The target is a bacterial PepSY domain-containing protein.

Target sequence: MKITTSIFIGFMLFASQAVALSKSDVRKIIKEAYPGARISEVEKETYKGEKIYEVDFRHDGNRLEAIIGLDGSIIKVDIDD

Starting nanobody, numbered sequentially along the chain: QVQLQESGGGSVQAGGSLRLSCVASGSTRPLLVMDWYRQAPGKQRELVAGIFSFGKTNYGDFVKGRFTISRDNAKNTVYLQMDSLKPEDTAVYYCAAAGPGRSPGSYDYWGHGTQVTVSS

Co-folded model of the target and the binder:
């Protein structure tokens, strides 16, 4: 089931919720999700037609790439070895 | 295992104030996001306010400075201070929360809601 109602209401009036996150905020999200993460890069990108943050980081011996939505959700995490 | 319990709802005259609380049980770490939604009869559920574990906040447009969201990470509790209440604020208010790995635009947990009634 989609959360269309919540997204519809929130995003129809104020895309500012999505734009309010800075690269600094995104770094905090990653460090909370992956304690001890060492972040090498945070870039704003487009993924499947939506603005997102792409984060390159290391954690527990892995090189990882995360895609973070503007609402702070972690959309995808890939191992980059 | 995480459960959200709202409290603080009730009836108040227009212009009055209420303070809602939502306690998350079953988690030993702060949830990444804890938000308030509301739904009035016959209307779609709408975002009232949101707050991240690191303190960043956002508000629905209709709030216009009347409500303030805050949280206590040690208690896993989010608060909504509602001032200058209007009859159109009458709704069931829901707490919603998610950890860092949530799907876009979704929440992992929802509370059962607390009724707020504002009479003119």
């Amino acid at each position: 089931m989609k959360i269309t109602t919540s997204i519809f209401i929130g995003f129809m009036l104020f895309a500012s919720q999505a734009v309010a996150l800075s690269k600094s905020d995104v770094r905090k999200i990653i460090k909370e999700a992956y304690p001890g993460a060492r972040i090498s890069e945070v870039e704003k990108e487009t993924y499947k037609g939506e603005k997102i943050y792409e984060v390159d980081f290391r954690h527990d011996g892995n090189r990882l790439e995360a895609i973070i939505g503007l609402d702070g959700s972690i959309i995808k995490v890939d191992i980059d070895d | 295992q995480v459960q959200l319990q709202e409290s603080g709802g009730g009836s108040v005259q227009a212009g009055g104030s209420l303070r809602l609380s939502c306690v998350a049980s079953g988690s030993t770490r702060p949830l990444l996001v804890m938000d308030w939604y509301r739904q009035a009869p016959g209307k779609q559920r709408e975002l009232v306010a949101g707050i991240f574990s690191f303190g960043k906040t956002n508000y629905g447009d209709f709030v216009k400075g009347r409500f303030t969201i805050s949280r206590d990470n040690a208690k896993n509790t989010v608060y909504l201070q509602m001032d200058s209440l209007k009859p159109e604020d009458t709704a069931v208010y829901y707490c919603a929360a998610a950890g860092p790995g949530r799907s876009p635009g979704s929440y992992d947990y929802w509370g059962h809601g607390t009724q707020v009634t504002v009479s003119s």

All structures and binding effects here are computed rather than measured, and may be mistaken.

## Candidate 1

We mutate the binder's leucine 32 to phenylalanine and arginine 102 to glutamine. Leu32 rests against target Ile29, while Arg102 touches target Ser73 and holds Asp71 by a salt bridge and a hydrogen bond to its backbone. Note that the pair weakens predicted affinity. No reliable pose emerges; lost charge or added bulk could be responsible.

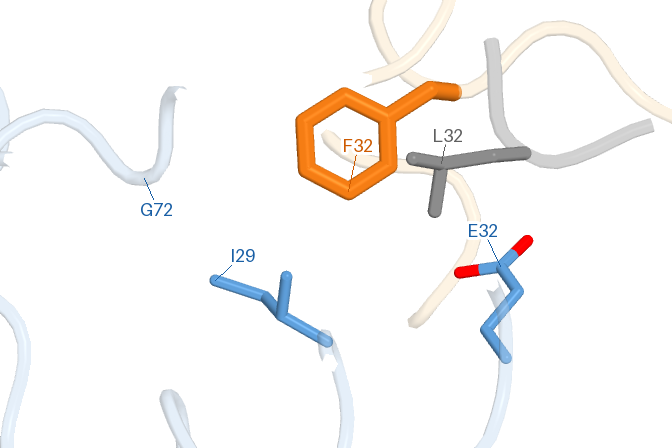
Leucine 32 to phenylalanine near Ile29, Glu32 and Gly72, with the old side chain gray, the new one orange and target residues blue. Dashes in these pictures mark polar contacts in a single prediction; only those that persist from model to model count as bonds in the text.

## Candidate 2

The starting design remains the incumbent, our best so far. We change phenylalanine 54 to threonine and glycine 105 to leucine. Phe54 lies across target helix residues Asp25, Lys28 and Ile29, and the Gly105 backbone hydrogen-bonds to target Asp71. The expected effect on affinity is detrimental. The pose is uncertain, but threonine may cover too little helix, or leucine may crowd the backbone contact.

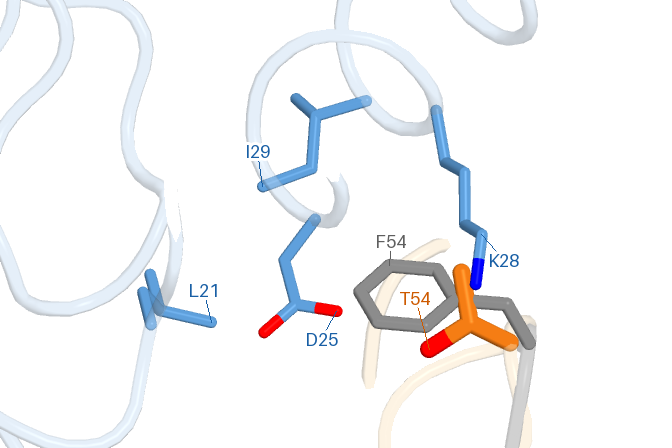
Phenylalanine 54 to threonine near target Asp25, Lys28 and Ile29.

## Candidate 3

Next come serine 53 to lysine, phenylalanine 54 to aspartate and serine 106 to tyrosine. Ser53 hydrogen-bonds to target Glu32, Phe54 covers the helix, and Ser106 has no lasting contact. After these mutations, the modelled binder holds on more loosely than the incumbent. Its placement is unresolved, though aspartate beside target Asp25 could be repelled.

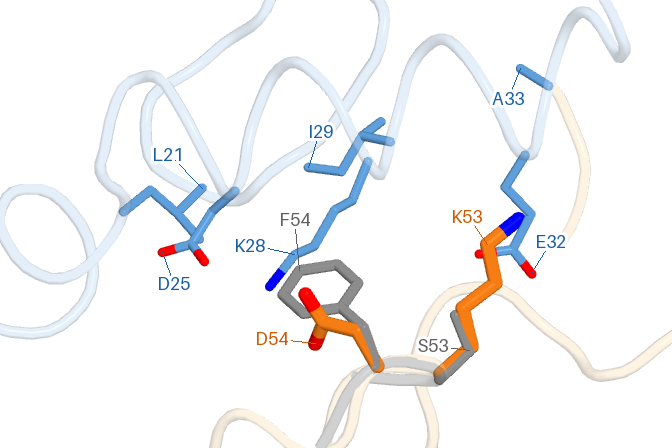
Phenylalanine 54 to aspartate and serine 53 to lysine near target Asp25, Lys28 and Glu32.

## Candidate 4

We mutate leucine 31 to tyrosine and phenylalanine 52 to leucine. Leu31 makes no steady contact, whereas Phe52, in CDR2, meets target Leu21 and Gly72. With this pair, affinity is predicted to decrease. There is no trustworthy pose, but leucine may fill the ring's space poorly.

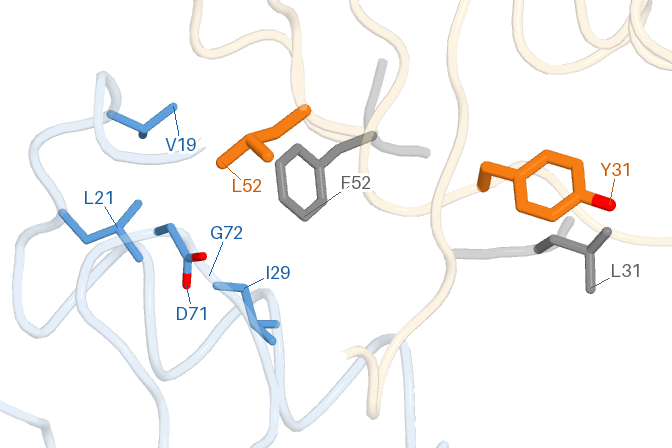
Phenylalanine 52 to leucine and leucine 31 to tyrosine, with target Leu21, Ile29 and Gly72.

## Candidate 5

This candidate takes phenylalanine 54 to lysine, glycine 101 to tryptophan and proline 104 to isoleucine. Phe54 covers the helix, Gly101 grazes target Ile74, and Pro104 sits against target Ile75. Introducing all three lowers computed binding. Without a dependable pose, we cannot separate the lost ring from the remodelled CDR3.

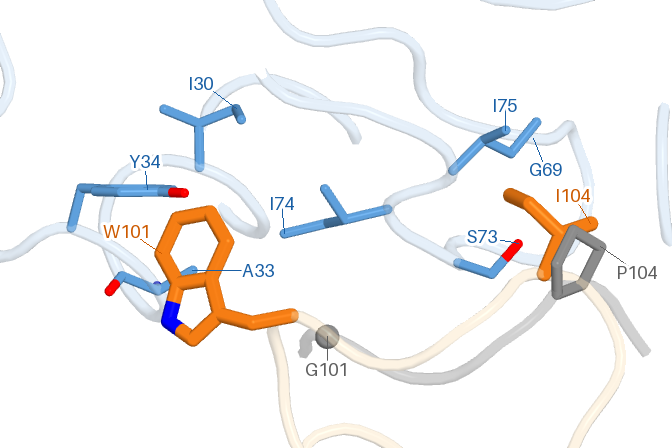
Glycine 101 to tryptophan and proline 104 to isoleucine near target Ala33, Ile74 and Ile75.

## Candidate 6

We try leucine 31 to phenylalanine and serine 53 to asparagine. Of the old residues, only Ser53 engages the target, at Glu32. If we introduce both, the prediction is roughly steady binding, and the incumbent stays. Phe31 makes no stable contact and Asn53 keeps the hydrogen bond, suggesting that another small, neutral donor can stand in for serine.

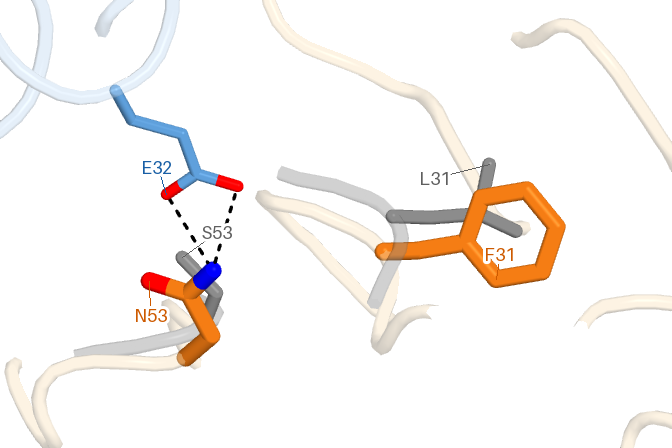
Serine 53 to asparagine and leucine 31 to phenylalanine, with target Glu32.

## Candidate 7

We change leucine 32 to methionine and tyrosine 107 to proline. Leu32 touches target Ile29, and Tyr107 has no steady partner. Note that the pair improves predicted affinity, giving us a new incumbent.

Met32 reaches both Ile29 and Glu32 of the target, while Pro107 stays out of steady contact. The pose shifts: Gly101 forms a backbone hydrogen bond with target Ile74, Lys56 meets Leu21, Ser103 meets Asp71, and Phe52 leaves Gly72. Flexible methionine may fit the helix better, although it is not tested alone.

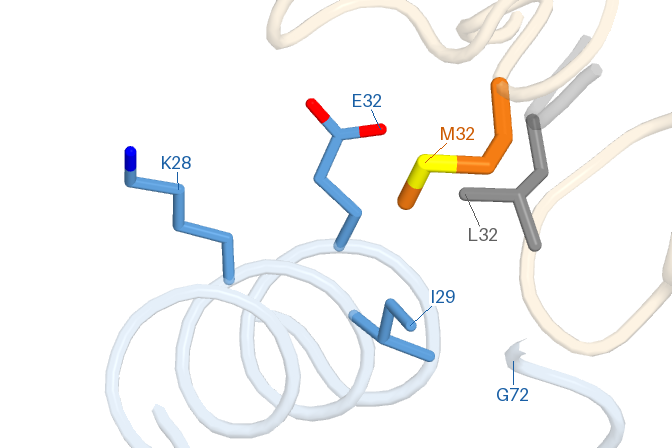
Leucine 32 to methionine near target Ile29 and Glu32.

## Candidate 8

On this new background we mutate asparagine 58 to glutamine and proline 104 to glutamate. Asn58 brushes target Ala18 and Val19, and Pro104 now brushes target Asp71. The predicted effect on affinity is unfavorable. No clear pose results; glutamate may loosen the loop or repel Asp71.

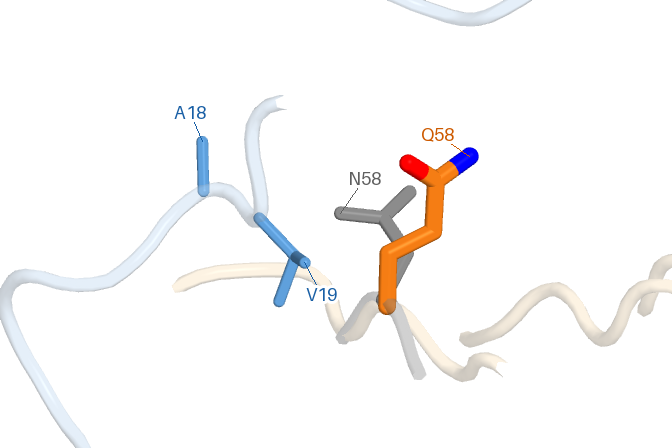
Asparagine 58 to glutamine near target Ala18 and Val19.

## Candidate 9

Here we take serine 53 to arginine, lysine 56 to arginine and asparagine 58 to aspartate. Ser53 bonds to target Glu32, Lys56 lies along Val19 and Leu21 and salt-bridges Asp25, and Asn58 skims Ala18 and Val19. Afterwards, the binder is expected to hold on far more loosely than the incumbent. The pose is unreliable. Arginine's charge suits both target acids, so its size may be the problem, or Asp58 may be.

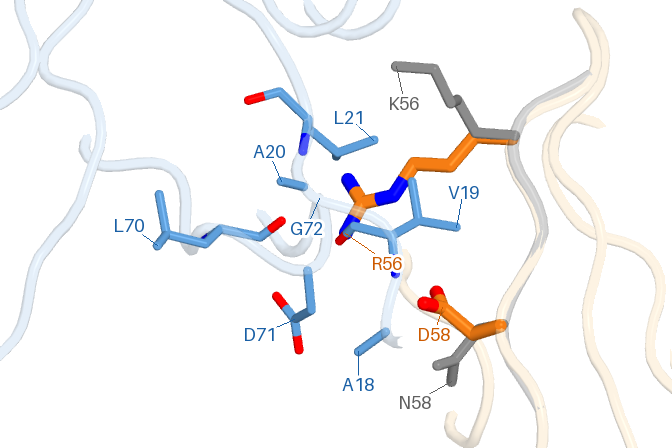
Lysine 56 to arginine and asparagine 58 to aspartate near target Val19, Ala20 and Leu21.

## Candidate 10

We mutate serine 53 to histidine and phenylalanine 54 to glutamate. Ser53 pairs with target Glu32, and Phe54 contacts Leu21, Asp25, Lys28 and Ile29. In this event, predicted affinity falls sharply. The binder cannot be placed with confidence, plausibly because a charged side chain replaces a broad nonpolar face.

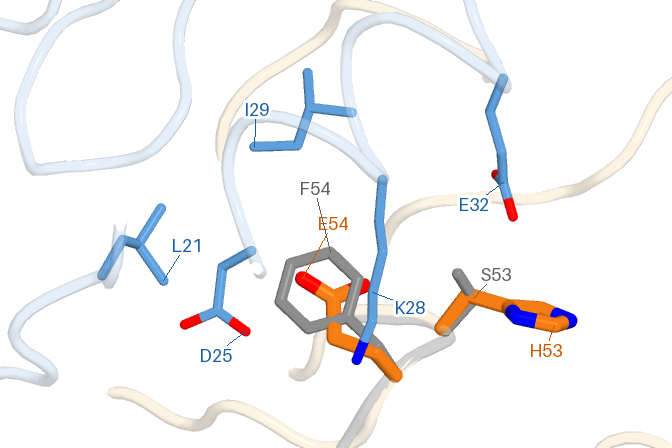
Phenylalanine 54 to glutamate and serine 53 to histidine near target Asp25, Ile29 and Glu32.

## Candidate 11

Now we try proline 30 to lysine and phenylalanine 52 to tyrosine. Pro30 just reaches target Glu32, and Phe52 rests on target Leu21. Introducing them is expected to lower binding. No firm pose shows why; the hydroxyl may suit this nonpolar spot poorly, or CDR1 may miss its proline.

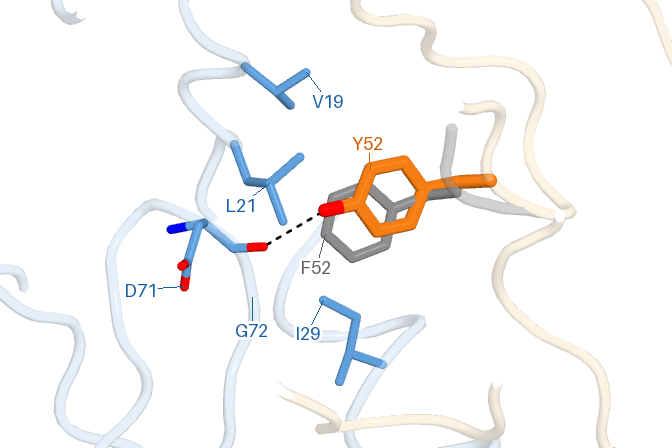
Phenylalanine 52 to tyrosine near target Val19, Leu21 and Gly72.

## Candidate 12

The mutations are proline 30 to isoleucine, tyrosine 59 to phenylalanine and glycine 101 to valine. Pro30 grazes target Glu32, Tyr59 has no steady contact, and Gly101 bonds backbone to backbone with target Ile74. If we introduce these, we see tighter predicted binding, and all three enter the incumbent.

Val101 packs against Ile74, while Ile30 and Phe59 make no lasting contact. In the shifted pose, Pro100 takes over the backbone bond to Ile74, Phe52 regains target Gly72, and Arg102 bonds to the Asp71 backbone. Pro100 leaves target Glu32 and Ser103 leaves Asp71. A compact nonpolar side chain against the strand may explain the gain, but valine's share is not isolated.

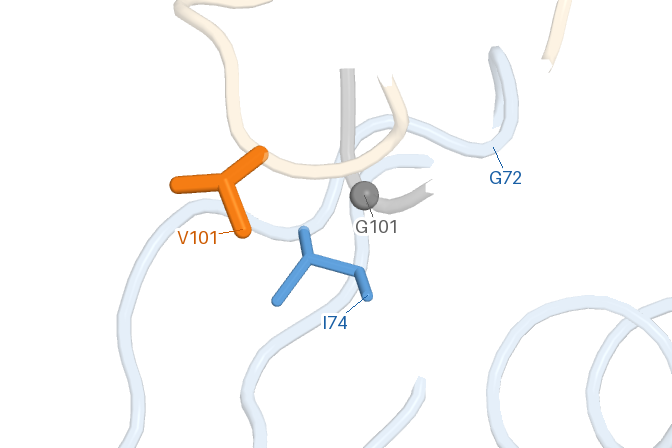
Glycine 101 to valine near target Gly72 and Ile74.

## Candidate 13

We mutate proline 107 to tyrosine, the starting residue. Pro107 has no steady target contact. Note that this improves computed affinity, so Tyr107 is carried forward. It makes no steady contact either, so contacts do not explain the result; perhaps tyrosine supports the shape of CDR3. This also suggests that methionine drove the gain in candidate 7, though the background differs.

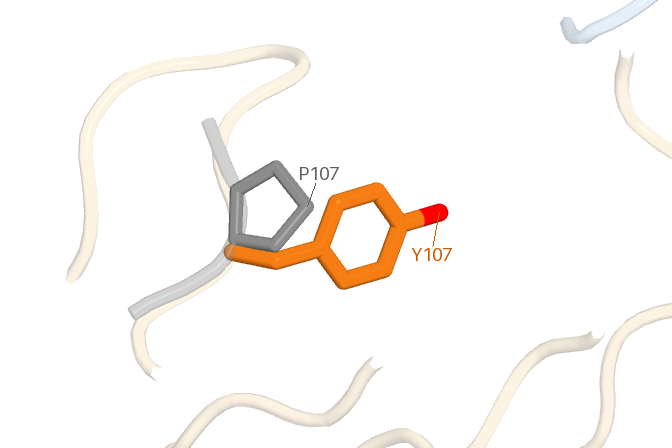
Proline 107 to tyrosine, with no target residue close enough to draw.

## Candidate 14

We change proline 100 to tyrosine and serine 103 to asparagine. Pro100 contacts target Ala33 and Ile74 and bonds to the Ile74 backbone, while Ser103 skims Ser73. The modelled effect on affinity is detrimental.

Tyr100 keeps those contacts, adds target Ile29 and Glu32, and hydrogen-bonds to the latter; Asn103 still only skims Ser73. As the pose shifts, Arg102 gains a salt bridge to target Asp71, Met32 trades Glu32 for Gly72, and Phe52 loses Gly72. Added contacts evidently need not help, perhaps because proline's rigidity matters more.

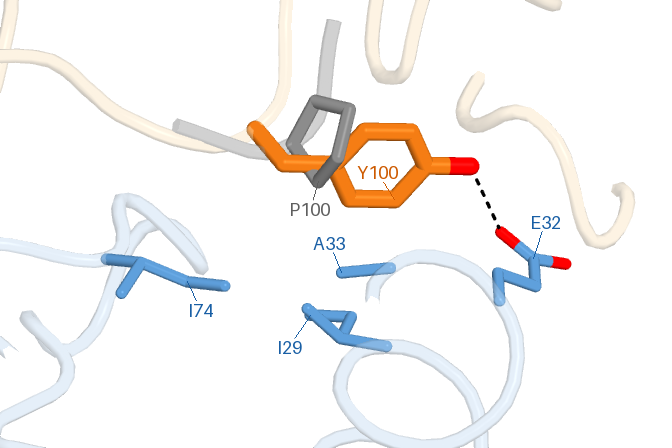
Proline 100 to tyrosine near target Ile29, Glu32, Ala33 and Ile74.

## Candidate 15

Next are proline 100 to phenylalanine and glycine 105 to proline. Pro100 engages target Ala33 and Ile74, and the Gly105 backbone bonds to Asp71. After both mutations, the predicted grip is much looser than the incumbent's. No credible pose appears. Proline lacks an amide hydrogen and restricts the backbone, which could break the bond at 105.

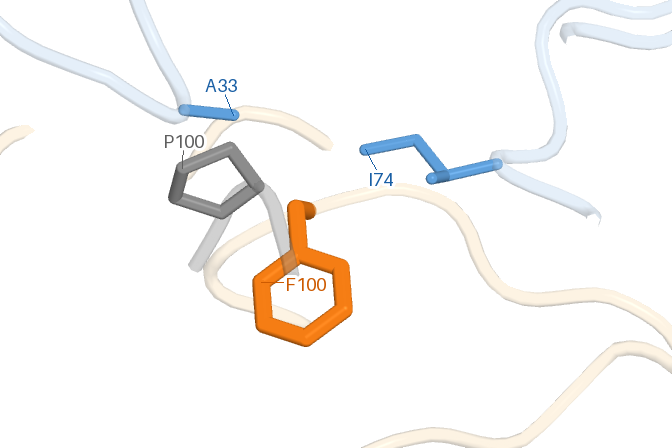
Proline 100 to phenylalanine near target Ala33 and Ile74.

## Candidate 16

We mutate arginine 102 to tyrosine and proline 104 to phenylalanine. Arg102 touches target Ser73 and hydrogen-bonds to the backbones of Asp71 and Ile74, while Pro104 rests on Ile75. With these changes, affinity is expected to drop steeply.

The pose moves, leaving Tyr102 merely brushing target Ile74 and Ile75, and Phe104 brushing Ser73 and Ile75. Pro100 and Val101 both lose Ile74. The rings appear to disrupt CDR3's fit along the strand.

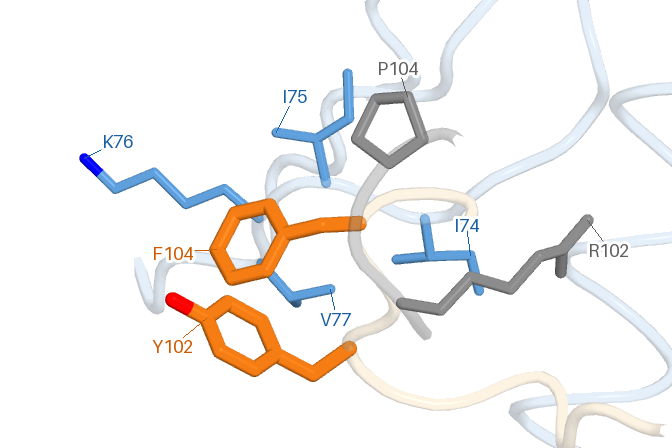
Arginine 102 to tyrosine and proline 104 to phenylalanine near target Ile74 and Ile75.

## Candidate 17

We try phenylalanine 54 to asparagine and valine 101 to isoleucine. Phe54 covers target Asp25, Lys28 and Ile29, and Val101 contacts Ile74. Introducing the pair greatly lowers predicted binding. The pose is undetermined. Every polar replacement of Phe54 has accompanied a loss, making it the likelier cause, although isoleucine could also be too large.

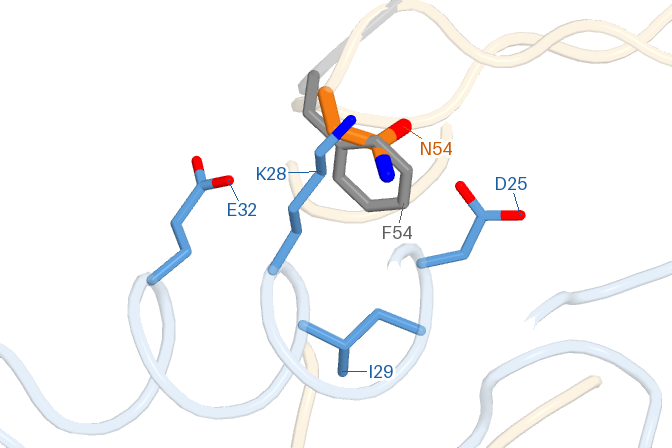
Phenylalanine 54 to asparagine near target Asp25, Lys28 and Ile29.

## Candidate 18

We take lysine 56 to arginine, phenylalanine 59 to glycine and glycine 105 to proline. Lys56 salt-bridges target Asp25 and bonds to the Ala20 backbone, Phe59 has no steady contact, and Gly105 bonds to Asp71. If we introduce all three, we see much looser computed binding. No convincing pose remains. Arg56 and Pro105 have each accompanied a large loss before, and Gly59 may destabilize the fold.

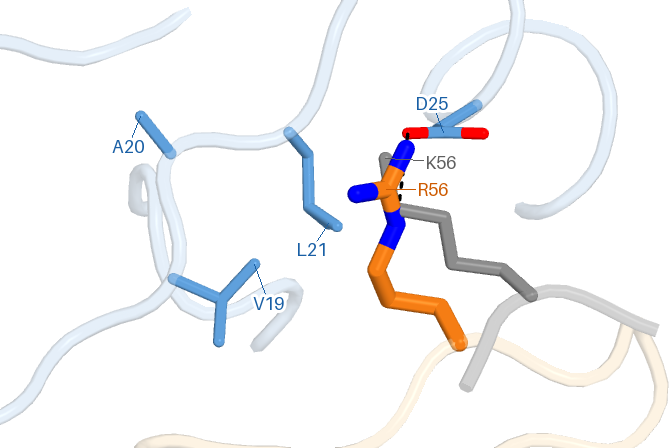
Lysine 56 to arginine near target Ala20, Leu21 and Asp25.

## What the predictions favor

The best design is candidate 13, carrying Ile30, Met32, Phe59 and Val101. It is predicted to bind far better than the start, with moderate confidence in its interface.

Final sequence: QVQLQESGGGSVQAGGSLRLSCVASGSTRILMVMDWYRQAPGKQRELVAGIFSFGKTNFGDFVKGRFTISRDNAKNTVYLQMDSLKPEDTAVYYCAAAGPVRSPGSYDYWGHGTQVTVSS

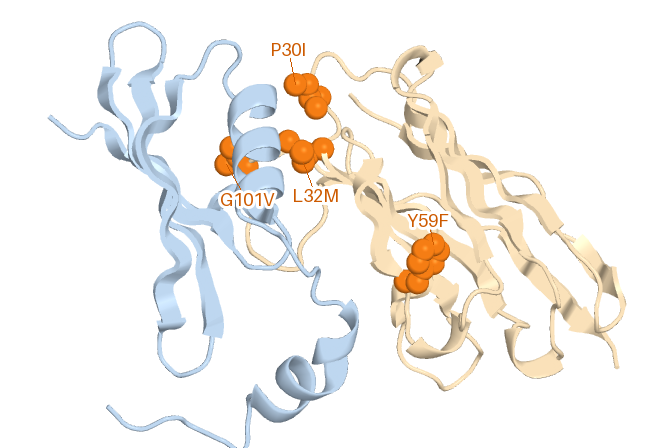
The final complex, with the target pale blue, the binder pale orange and side chains that differ from the start as orange spheres.

Against the target helix, the predictions favor flexible, nonpolar Met32 on Ile29 and Glu32, a small neutral donor at binder position 53 for Glu32, and aromatic Phe54 across Asp25, Lys28 and Ile29. Beside them, binder Phe52 covers target Val19, Leu21 and Gly72, Asn58 meets Val19, and positive Lys56 links Asp25 with the Ala20 backbone.

Along the target strand, they favor backbone hydrogen bonds and compact packing: binder Pro100 and Val101 on Ile74, Arg102 bonding to Asp71 and Ile74, Pro104 on Ile75, and Gly105 beside Asp71. Tyr107 is preferred to proline despite lacking steady contact.

Since most mutations come in groups, the warnings are tentative: avoid polar replacements for Phe54, large side chains at 53, substitutions of Phe52, Lys56 or Gly105, and bulky rings at 100, 101, 102 and 104.